# Side-chain changes in a minibinder against a DUF6922 domain protein

The target is a DUF6922 domain-containing protein from the Parcubacteria group: MQKLPQIFKSILWAHDFDKCDPEKMKKTIIIQALSYGTLDHWNWIRSFYGDAEITNILSSVPMTEIRSKTRALIETIFNFNDWNYAPRGSK

The starting design is a 66-residue minibinder: QNSSSREELKKMSPEELADLILDVSDDKISKSALSDLVYILKKRGIKVNKYELYEAIIKALKKRRQ

Predicted structure:
Amino acid sequence: MQKLPQIFKSILWAHDFDKCDPEKMKKTIIIQALSYGTLDHWNWIRSFYGDAEITNILSSVPMTEIRSKTRALIETIFNFNDWNYAPRGSK
Amino acid sequence: QNSSSREELKKMSPEELADLILDVSDDKISKSALSDLVYILKKRGIKVNKYELYEAIIKALKKRRQ
Repeated sequence: MQKLPQIFKSILWAHDFDKCDPEKMKKTIIIQALSYGTLDHWNWIRSFYGDAEITNILSSVPMTEIRSKTRALIETIFNFNDWNYAPRGSK
Repeated sequence: QNSSSREELKKMSPEELADLILDVSDDKISKSALSDLVYILKKRGIKVNKYELYEAIIKALKKRRQ
């Protein structure tokens, strides 16, 4: 039914894009968009899922799944600061 | 220091903000995505002029391609 825009194909490289279901894969889609996508990807997920669902997903995954360079914009755009700090991984 | 992200963005010049945006988007941003971003940043209290930011992005893209 509702299909992902073709721009998502490049950031969902580990999946069969034609079989990606936005409702069943929302966590993967959101995390890949916020970590590897462009701001056009971010706009689509905001429009489709809503900010509340995105921030709920963000708080449920380790912060290290999100690239550090995107975090400042994420915090500001989504008014979000409830990161899930990984127990380890400091270097 | 996550609580400082909004304050960090507030201190950025249009040129610095343009560079951050392009770094996140791998030098690819549509006009509609930029307009949406400006709207959101204003809602978060970050003073940004859409035309100044657009011009800064164009300048930054030119520099990155030279």

The site is mostly helical. The binder's first helix lies against target Ala72, Glu75 and Thr76, and its second covers target Trp42, Thr70 and Leu73. The following loop and third helix reach target Lys69, Leu39, Asp40, Asn43 and Ile77. All structures and binding outcomes here are predictions from modeled complexes, not measurements. Each variant is built on, and compared with, the best design so far, called the current lead.

## S25M

Binder Ser25, in the second helix, touches target Thr38 and hydrogen-bonds to the backbone of target Leu39. With S25M, the modeled complex seems just as tightly bound. The methionine packs against target Thr38, Leu39 and Trp42, and this nonpolar contact may only offset the lost hydrogen bond. The starting design remains the lead.

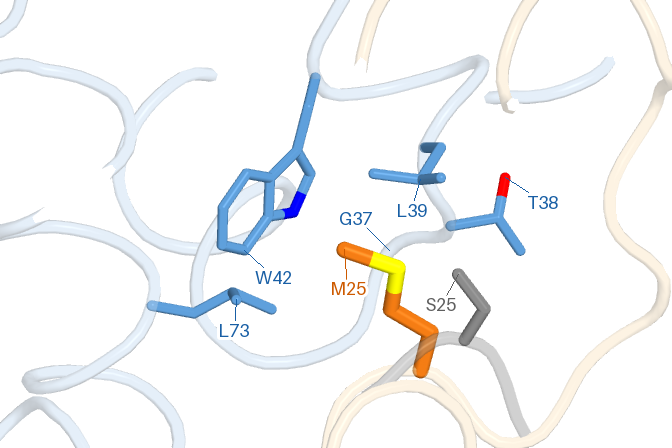
S25M near target Thr38, Leu39 and Trp42, with the old side chain gray, the new one orange and target residues blue. Throughout, dashed lines are the polar contacts of just the one model drawn; the text counts only contacts that most of the models share.

## L20H + S25M + A33G

S25M returns alongside changes to binder Leu20, which contacts target Leu73, and binder Ala33, which rests on target Leu39 and Asp40. When these are introduced, predicted binding improves, and the variant becomes the current lead.

Met25 packs as before, while His20 and Gly33 only graze the target. Binder Val24 gains a backbone hydrogen bond to target Arg67, binder Asp26 forms a salt bridge with that arginine, and binder Leu37 reaches target Leu39. Since S25M alone is neutral, the gain presumably needs at least one of the other changes, perhaps to let the binder settle closer.

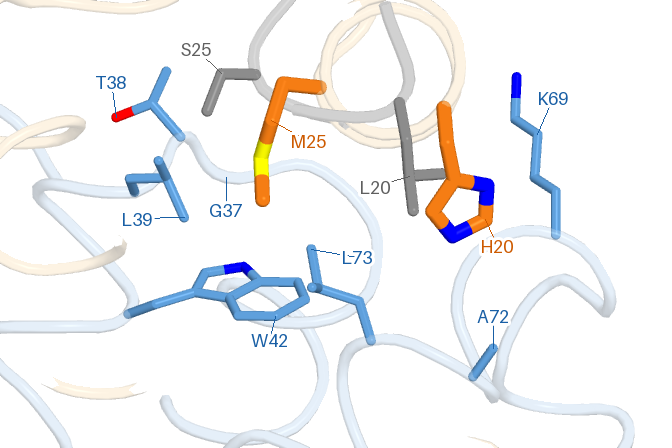
S25M and L20H with target Thr38, Leu39, Trp42, Lys69, Ala72 and Leu73.

## I29T + L37Y

Binder Ile29, in the loop, contacts target Leu39, and binder Leu37, in the third helix, contacts target Leu39 and Ile77. When I29T + L37Y is introduced, the complex is predicted to be much weaker. The binder shifts, neither new residue keeps a steady contact, and binder Val24 leaves target Trp42. Tyrosine may be too bulky for the leucine's place, though the more polar threonine could also contribute.

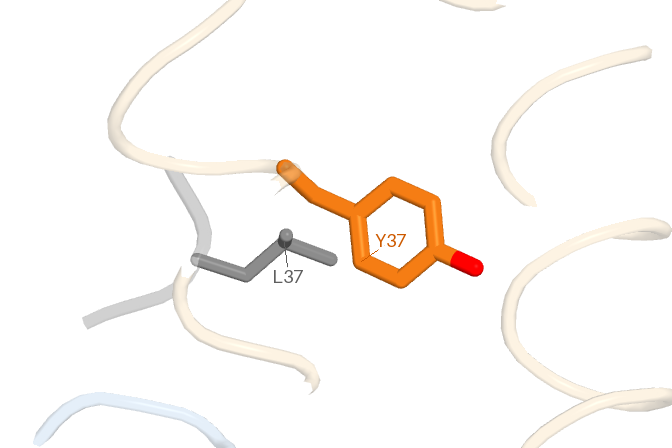
L37Y, with the old binder laid onto the new pose and no target residue close enough to draw.

## M25I + R44H

Binder Met25 covers target Thr38, Leu39 and Trp42. Binder Arg44 sits near the like-charged target Arg46, but pairs with target Asp51 and hydrogen-bonds to the backbone of target Thr76 and Ile77. With M25I + R44H, the modeled complex seems far more loosely bound, and no reliable placement emerges. Histidine probably lacks the reach and charge for arginine's bonds, and branched isoleucine may fit less well than flexible methionine.

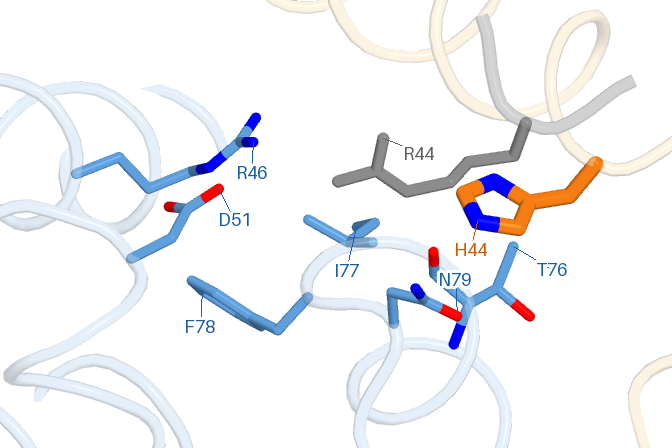
R44H with target Arg46, Asp51, Thr76 and Ile77.

## D26G + D36F + L37G

Binder Asp26 forms salt bridges with target Arg67 and Lys69, binder Asp36 hydrogen-bonds to target Asn43, and binder Leu37 lies on target Leu39 and Ile77. When all three are changed in the current lead, predicted binding is greatly weakened. The binder's position becomes uncertain, plausibly because charge pairing, a hydrogen bond and nonpolar packing are removed together.

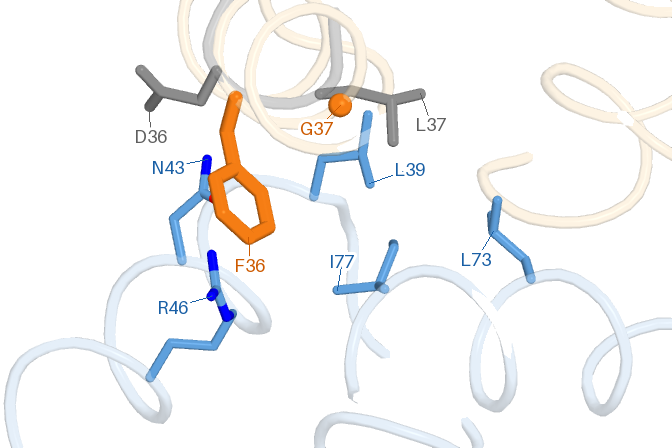
D36F and L37G laid onto the earlier pose, near target Leu39, Asn43 and Ile77.

## V24I + K28E + L34E

Binder Val24 nestles against target Trp42, Thr70 and Leu73. Binder Lys28 touches target Thr38, and binder Leu34 brushes target Leu39. When V24I + K28E + L34E is introduced, the computed complex is much weaker and has no dependable pose. Isoleucine may crowd the valine's space, or the glutamates may be unwelcome near target Leu39 and Asp40.

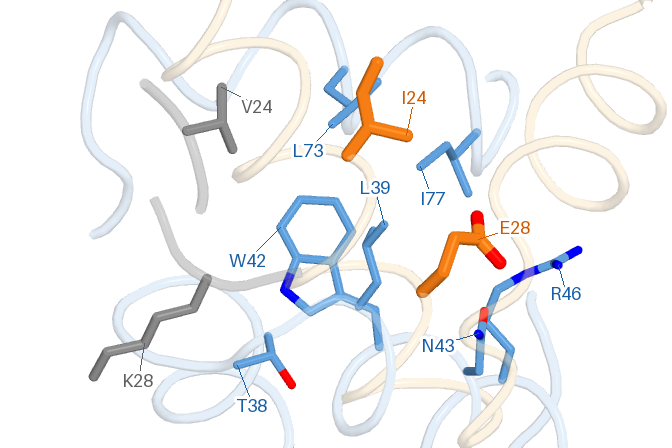
V24I and K28E laid onto the earlier pose, with target Thr38, Leu39, Trp42 and Leu73.

## S5Y + S30D + L37R

Binder Ser5 touches target Ala72 and hydrogen-bonds to target Glu75, binder Ser30 hydrogen-bonds to target Asp40, and binder Leu37 covers target Leu39 and Ile77. With S5Y + S30D + L37R, the complex is predicted to be far more loosely bound. Its arrangement is unresolved, and each change is suspect: a large ring replaces a small residue, an acid faces an acid, and a charge enters a nonpolar patch.

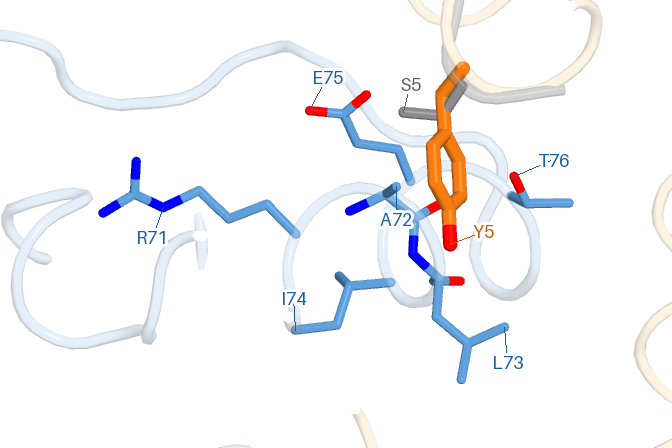
S5Y laid onto the earlier pose, near target Ala72, Glu75 and Thr76.

## K28H + G33N + I40Y

Binder Lys28 contacts target Thr38, binder Gly33 skims target Leu39, Asp40 and Asn43, and binder Ile40 packs against target Arg46 and Ile77. When these changes enter the current lead, predicted binding is sharply weakened.

His28 keeps the lysine's contact, while Asn33 and Tyr40 add hydrogen bonds to target Asp40 and Arg46, respectively. However, binder Asp26 loses its salt bridges. The larger side chains may nudge the binder off contacts worth more than the new ones.

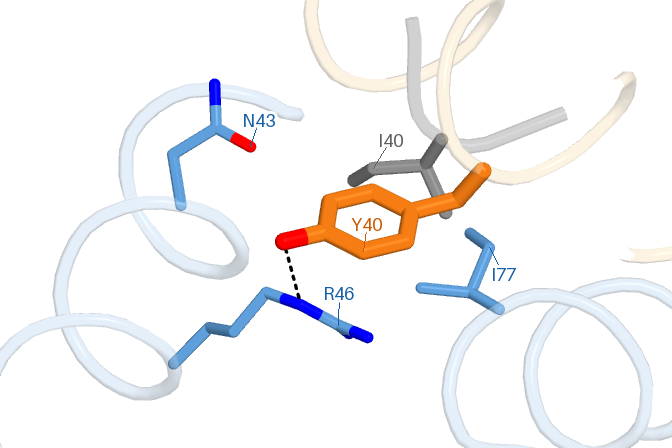
I40Y with target Asn43, Arg46 and Ile77.

## K28R

Binder Lys28 rests on target Thr38. When K28R is introduced, the modeled complex is much weaker. The arginine keeps the positive charge but makes only glancing contact with target Thr38 and Leu39. This small difference does not explain so large a drop.

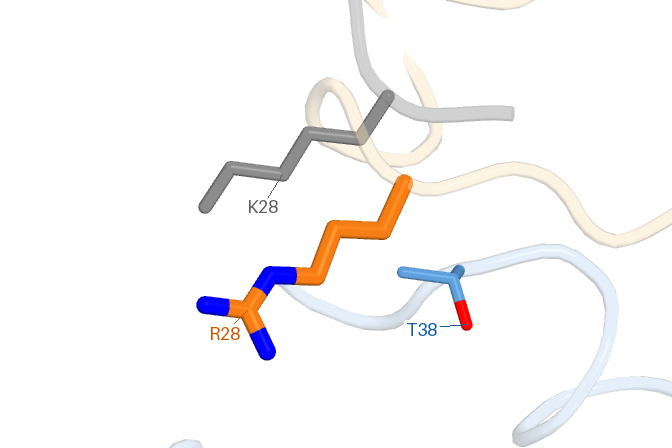
K28R beside target Thr38.

## S5G

Binder Ser5, in the first helix, contacts target Ala72 and hydrogen-bonds to target Glu75. With S5G, the modeled complex seems more tightly bound, and this variant becomes the current lead.

Gly5 bonds to target Glu75 through its backbone. Binder Arg6 gains a backbone hydrogen bond to target Thr76, binder Ile46 packs against that threonine, and binder Arg44 reaches target Asn79. Removing the side chain probably lets the helix approach more closely.

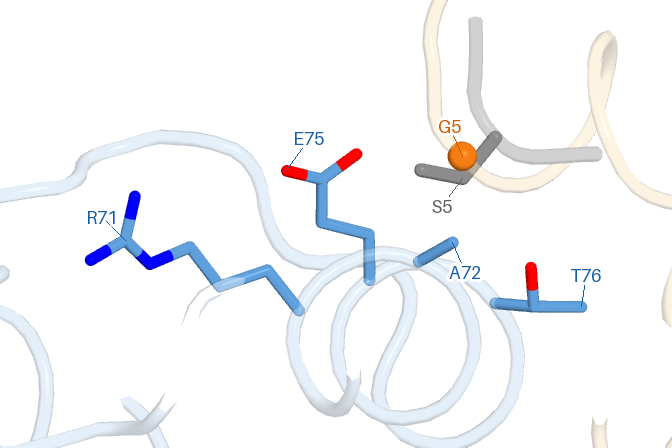
S5G with target Ala72, Glu75 and Thr76.

## K28R + I29V

In the binder loop, Lys28 touches target Thr38 and Ile29 touches target Leu39. When K28R + I29V is introduced into the current lead, predicted binding improves, and both changes are carried forward.

Arg28 now packs against target Thr38 and hydrogen-bonds to the backbone of target Tyr36 and Gly37, while Val29 has no persistent contact. The smaller neighbor may free the arginine to reach those backbone groups. Gly5 is also new since K28R was tried alone, so the reversal cannot be assigned to I29V with certainty.

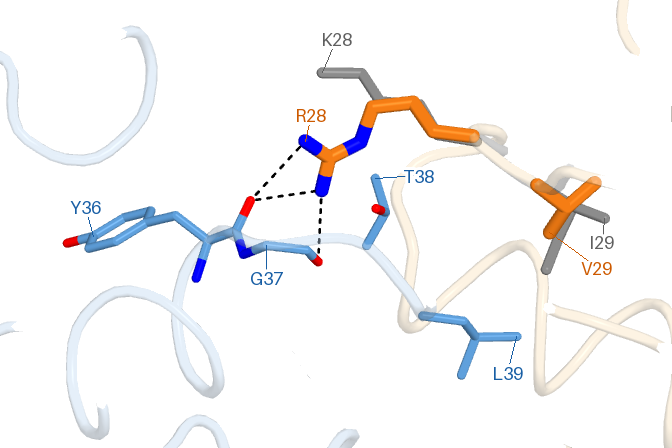
K28R and I29V with target Tyr36, Gly37, Thr38 and Leu39.

## R6W + I40L

Binder Arg6 contacts target Thr76 and bonds to it through the backbone, while binder Ile40 touches target Arg46 and Ile77. When R6W + I40L is introduced, predicted binding is no different, and the lead stands. Trp6 retains the backbone bond, which needs no particular side chain. Leu40 keeps target Arg46 but loses Ile77, a loss that small gains along the binder's first helix may balance.

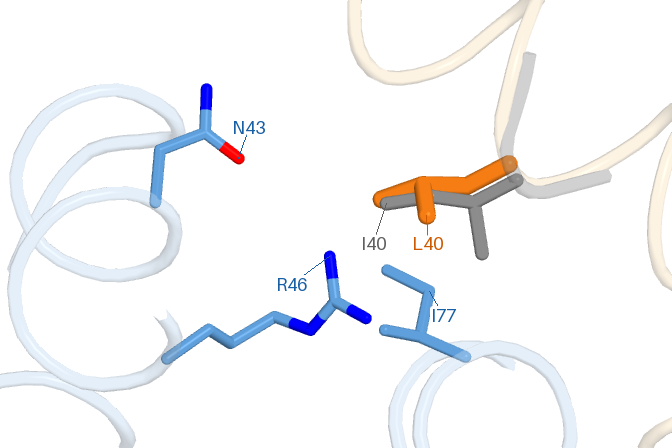
I40L with target Asn43, Arg46 and Ile77.

## E8K + L41F

Binder Glu8 and Leu41 lightly touch target Ala72 and Thr76, respectively. With E8K + L41F, the modeled complex seems just as tightly bound, so neither is kept. Lys8 stays peripheral, which may explain why the charge reversal is tolerated. Phe41 packs against target Leu73 and Thr76 without a net predicted benefit.

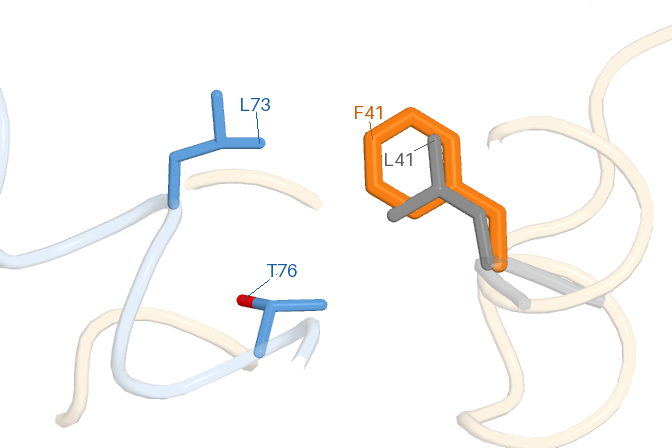
L41F with target Leu73 and Thr76.

## G33L + D36N

Binder Gly33 lies just off target Leu39, Asp40 and Asn43, and binder Asp36 hydrogen-bonds to target Asn43. When G33L + D36N enters the current lead, predicted binding is weakened. Leu33 packs against target Leu39 and Asp40, but Asn36 loses the aspartate's hydrogen bond, and binder Ser30 loses its bond to target Asp40. The leucine may hold the third helix away, or asparagine may be a poorer partner here.

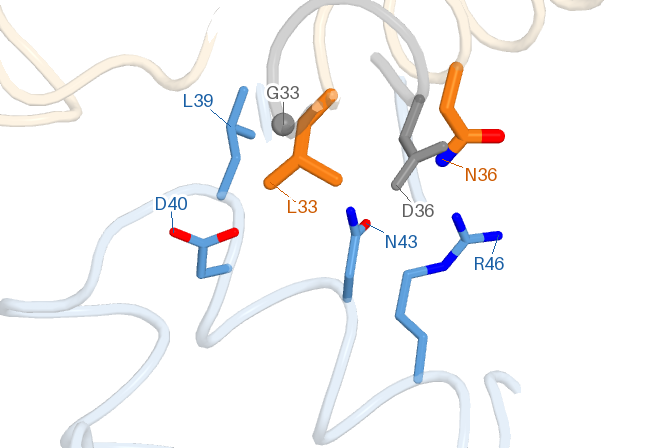
G33L and D36N with target Leu39, Asp40, Asn43 and Arg46.

## S30T + S35D

Binder Ser30 hydrogen-bonds to target Asp40, whereas binder Ser35 has no lasting target contact. When S30T + S35D is introduced, the complex is predicted to be about as tight, and the lead stays. Thr30 keeps a hydroxyl and the hydrogen bond, and Asp35 remains off the interface, which likely accounts for the tolerance.

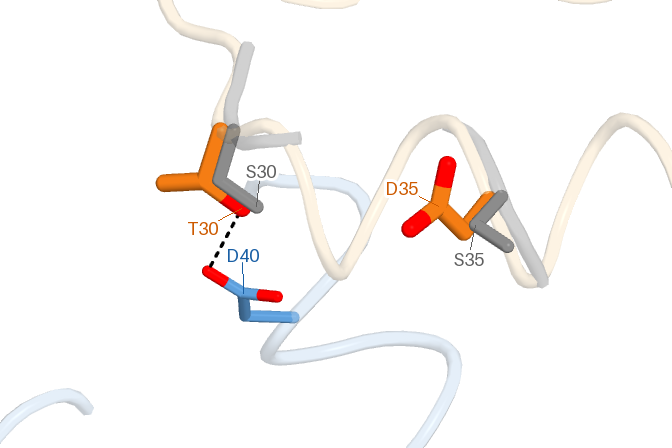
S30T and S35D with target Asp40.

## V24S

Binder Val24 packs against target Trp42, Thr70 and Leu73, and its backbone bonds to target Arg67. With V24S, the modeled complex seems far more loosely bound. Serine adds hydrogen bonds to target Lys69 and Thr70 but loses target Trp42, and binder Arg28 lets go of target Gly37. Polar bonds apparently cannot replace a well-fitted nonpolar side chain here.

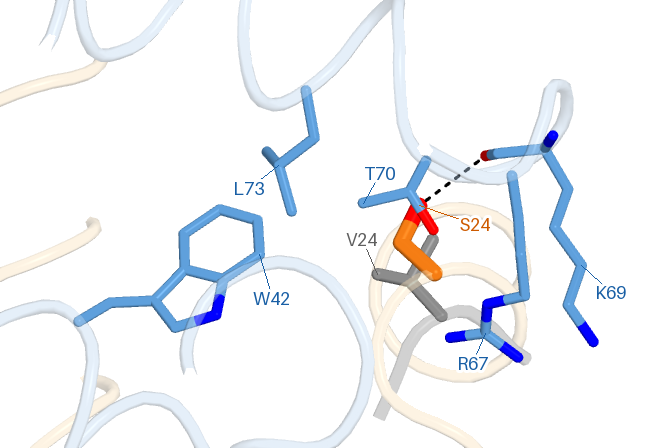
V24S with target Trp42, Arg67, Lys69, Thr70 and Leu73.

## D26E

Binder Asp26 pairs with target Arg67 and Lys69. When D26E is introduced into the current lead, predicted binding is essentially unchanged, and the change is not kept. The longer glutamate holds target Arg67 but releases Lys69, suggesting that negative charge matters more than the exact pairing.

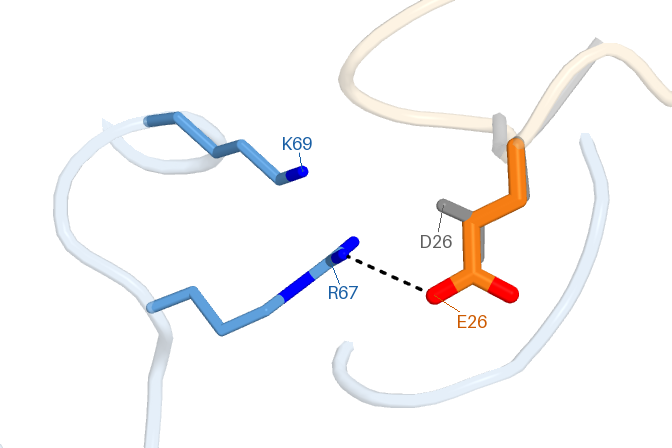
D26E with target Arg67 and Lys69.

## N2P + M25F + R28K

Binder Asn2 brushes target Asn81, binder Met25 covers target Thr38, Leu39 and Trp42, and binder Arg28 bonds to the backbone of target Tyr36 and Gly37. When N2P + M25F + R28K is introduced, the computed complex is much weaker.

Pro2 makes no stable contact, and Phe25 extends the packing to target Leu73. Lys28 lacks the arginine's hydrogen bonds, and binder Ser30 loses target Asp40. These polar losses are a plausible cause, though the phenylalanine's bulk may contribute.

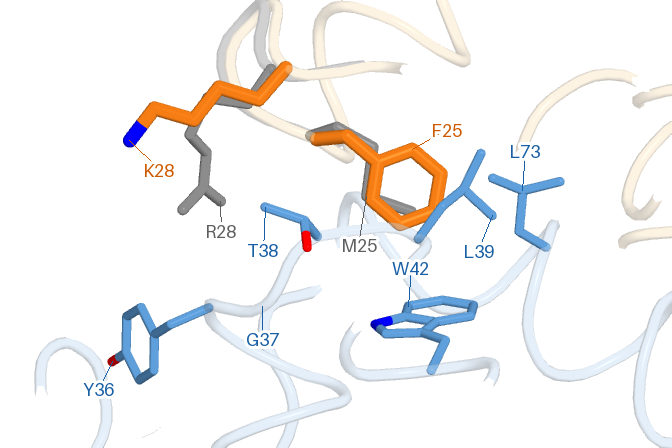
M25F and R28K with target Tyr36, Gly37, Thr38, Leu39, Trp42 and Leu73.

## The best design and what the target favors

The best design carries S5G + L20H + S25M + K28R + I29V + A33G: QNSSGREELKKMSPEELADHILDVMDDRVSKSGLSDLVYILKKRGIKVNKYELYEAIIKALKKRRQ

Its interface is modeled with confidence, and it is predicted to bind far better than the starting design.

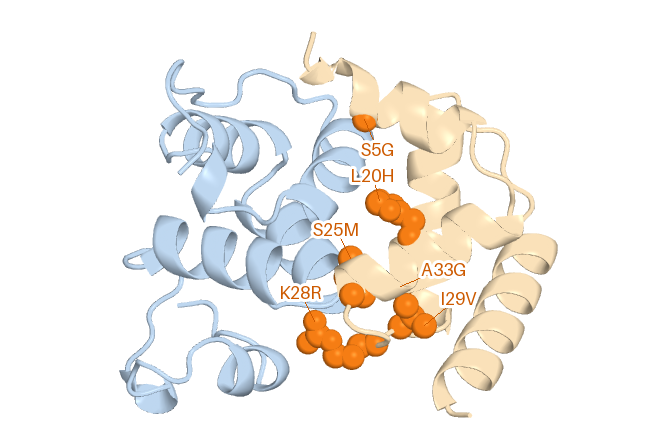
The final complex, with the target pale blue, the binder pale orange and side chains that differ from the start as orange spheres.

The predictions favor a closely fitted nonpolar center: binder Val24 against target Trp42, Thr70 and Leu73, flexible Met25 beside it, and binder Leu37 against target Leu39 and Ile77. Serine at position 24 is strongly disfavored. Every variant replacing Leu37 also fares much worse, though always with other changes present.

Around this center, the models favor an acid at binder position 26 facing target Arg67 and a small hydroxyl side chain at 30 facing target Asp40. With less certainty, they favor binder Asp36 for target Asn43 and binder Arg44 for the backbone of target Thr76 and Ile77. Arginine at binder position 28 helps only in context, here alongside Val29 and Gly5.

Close approach appears to suit glycine at binder position 5 and probably a small residue at 33. The predictions argue against adding bulk at those positions, and against gaining new contacts at the expense of the loop's salt bridges and hydrogen bonds.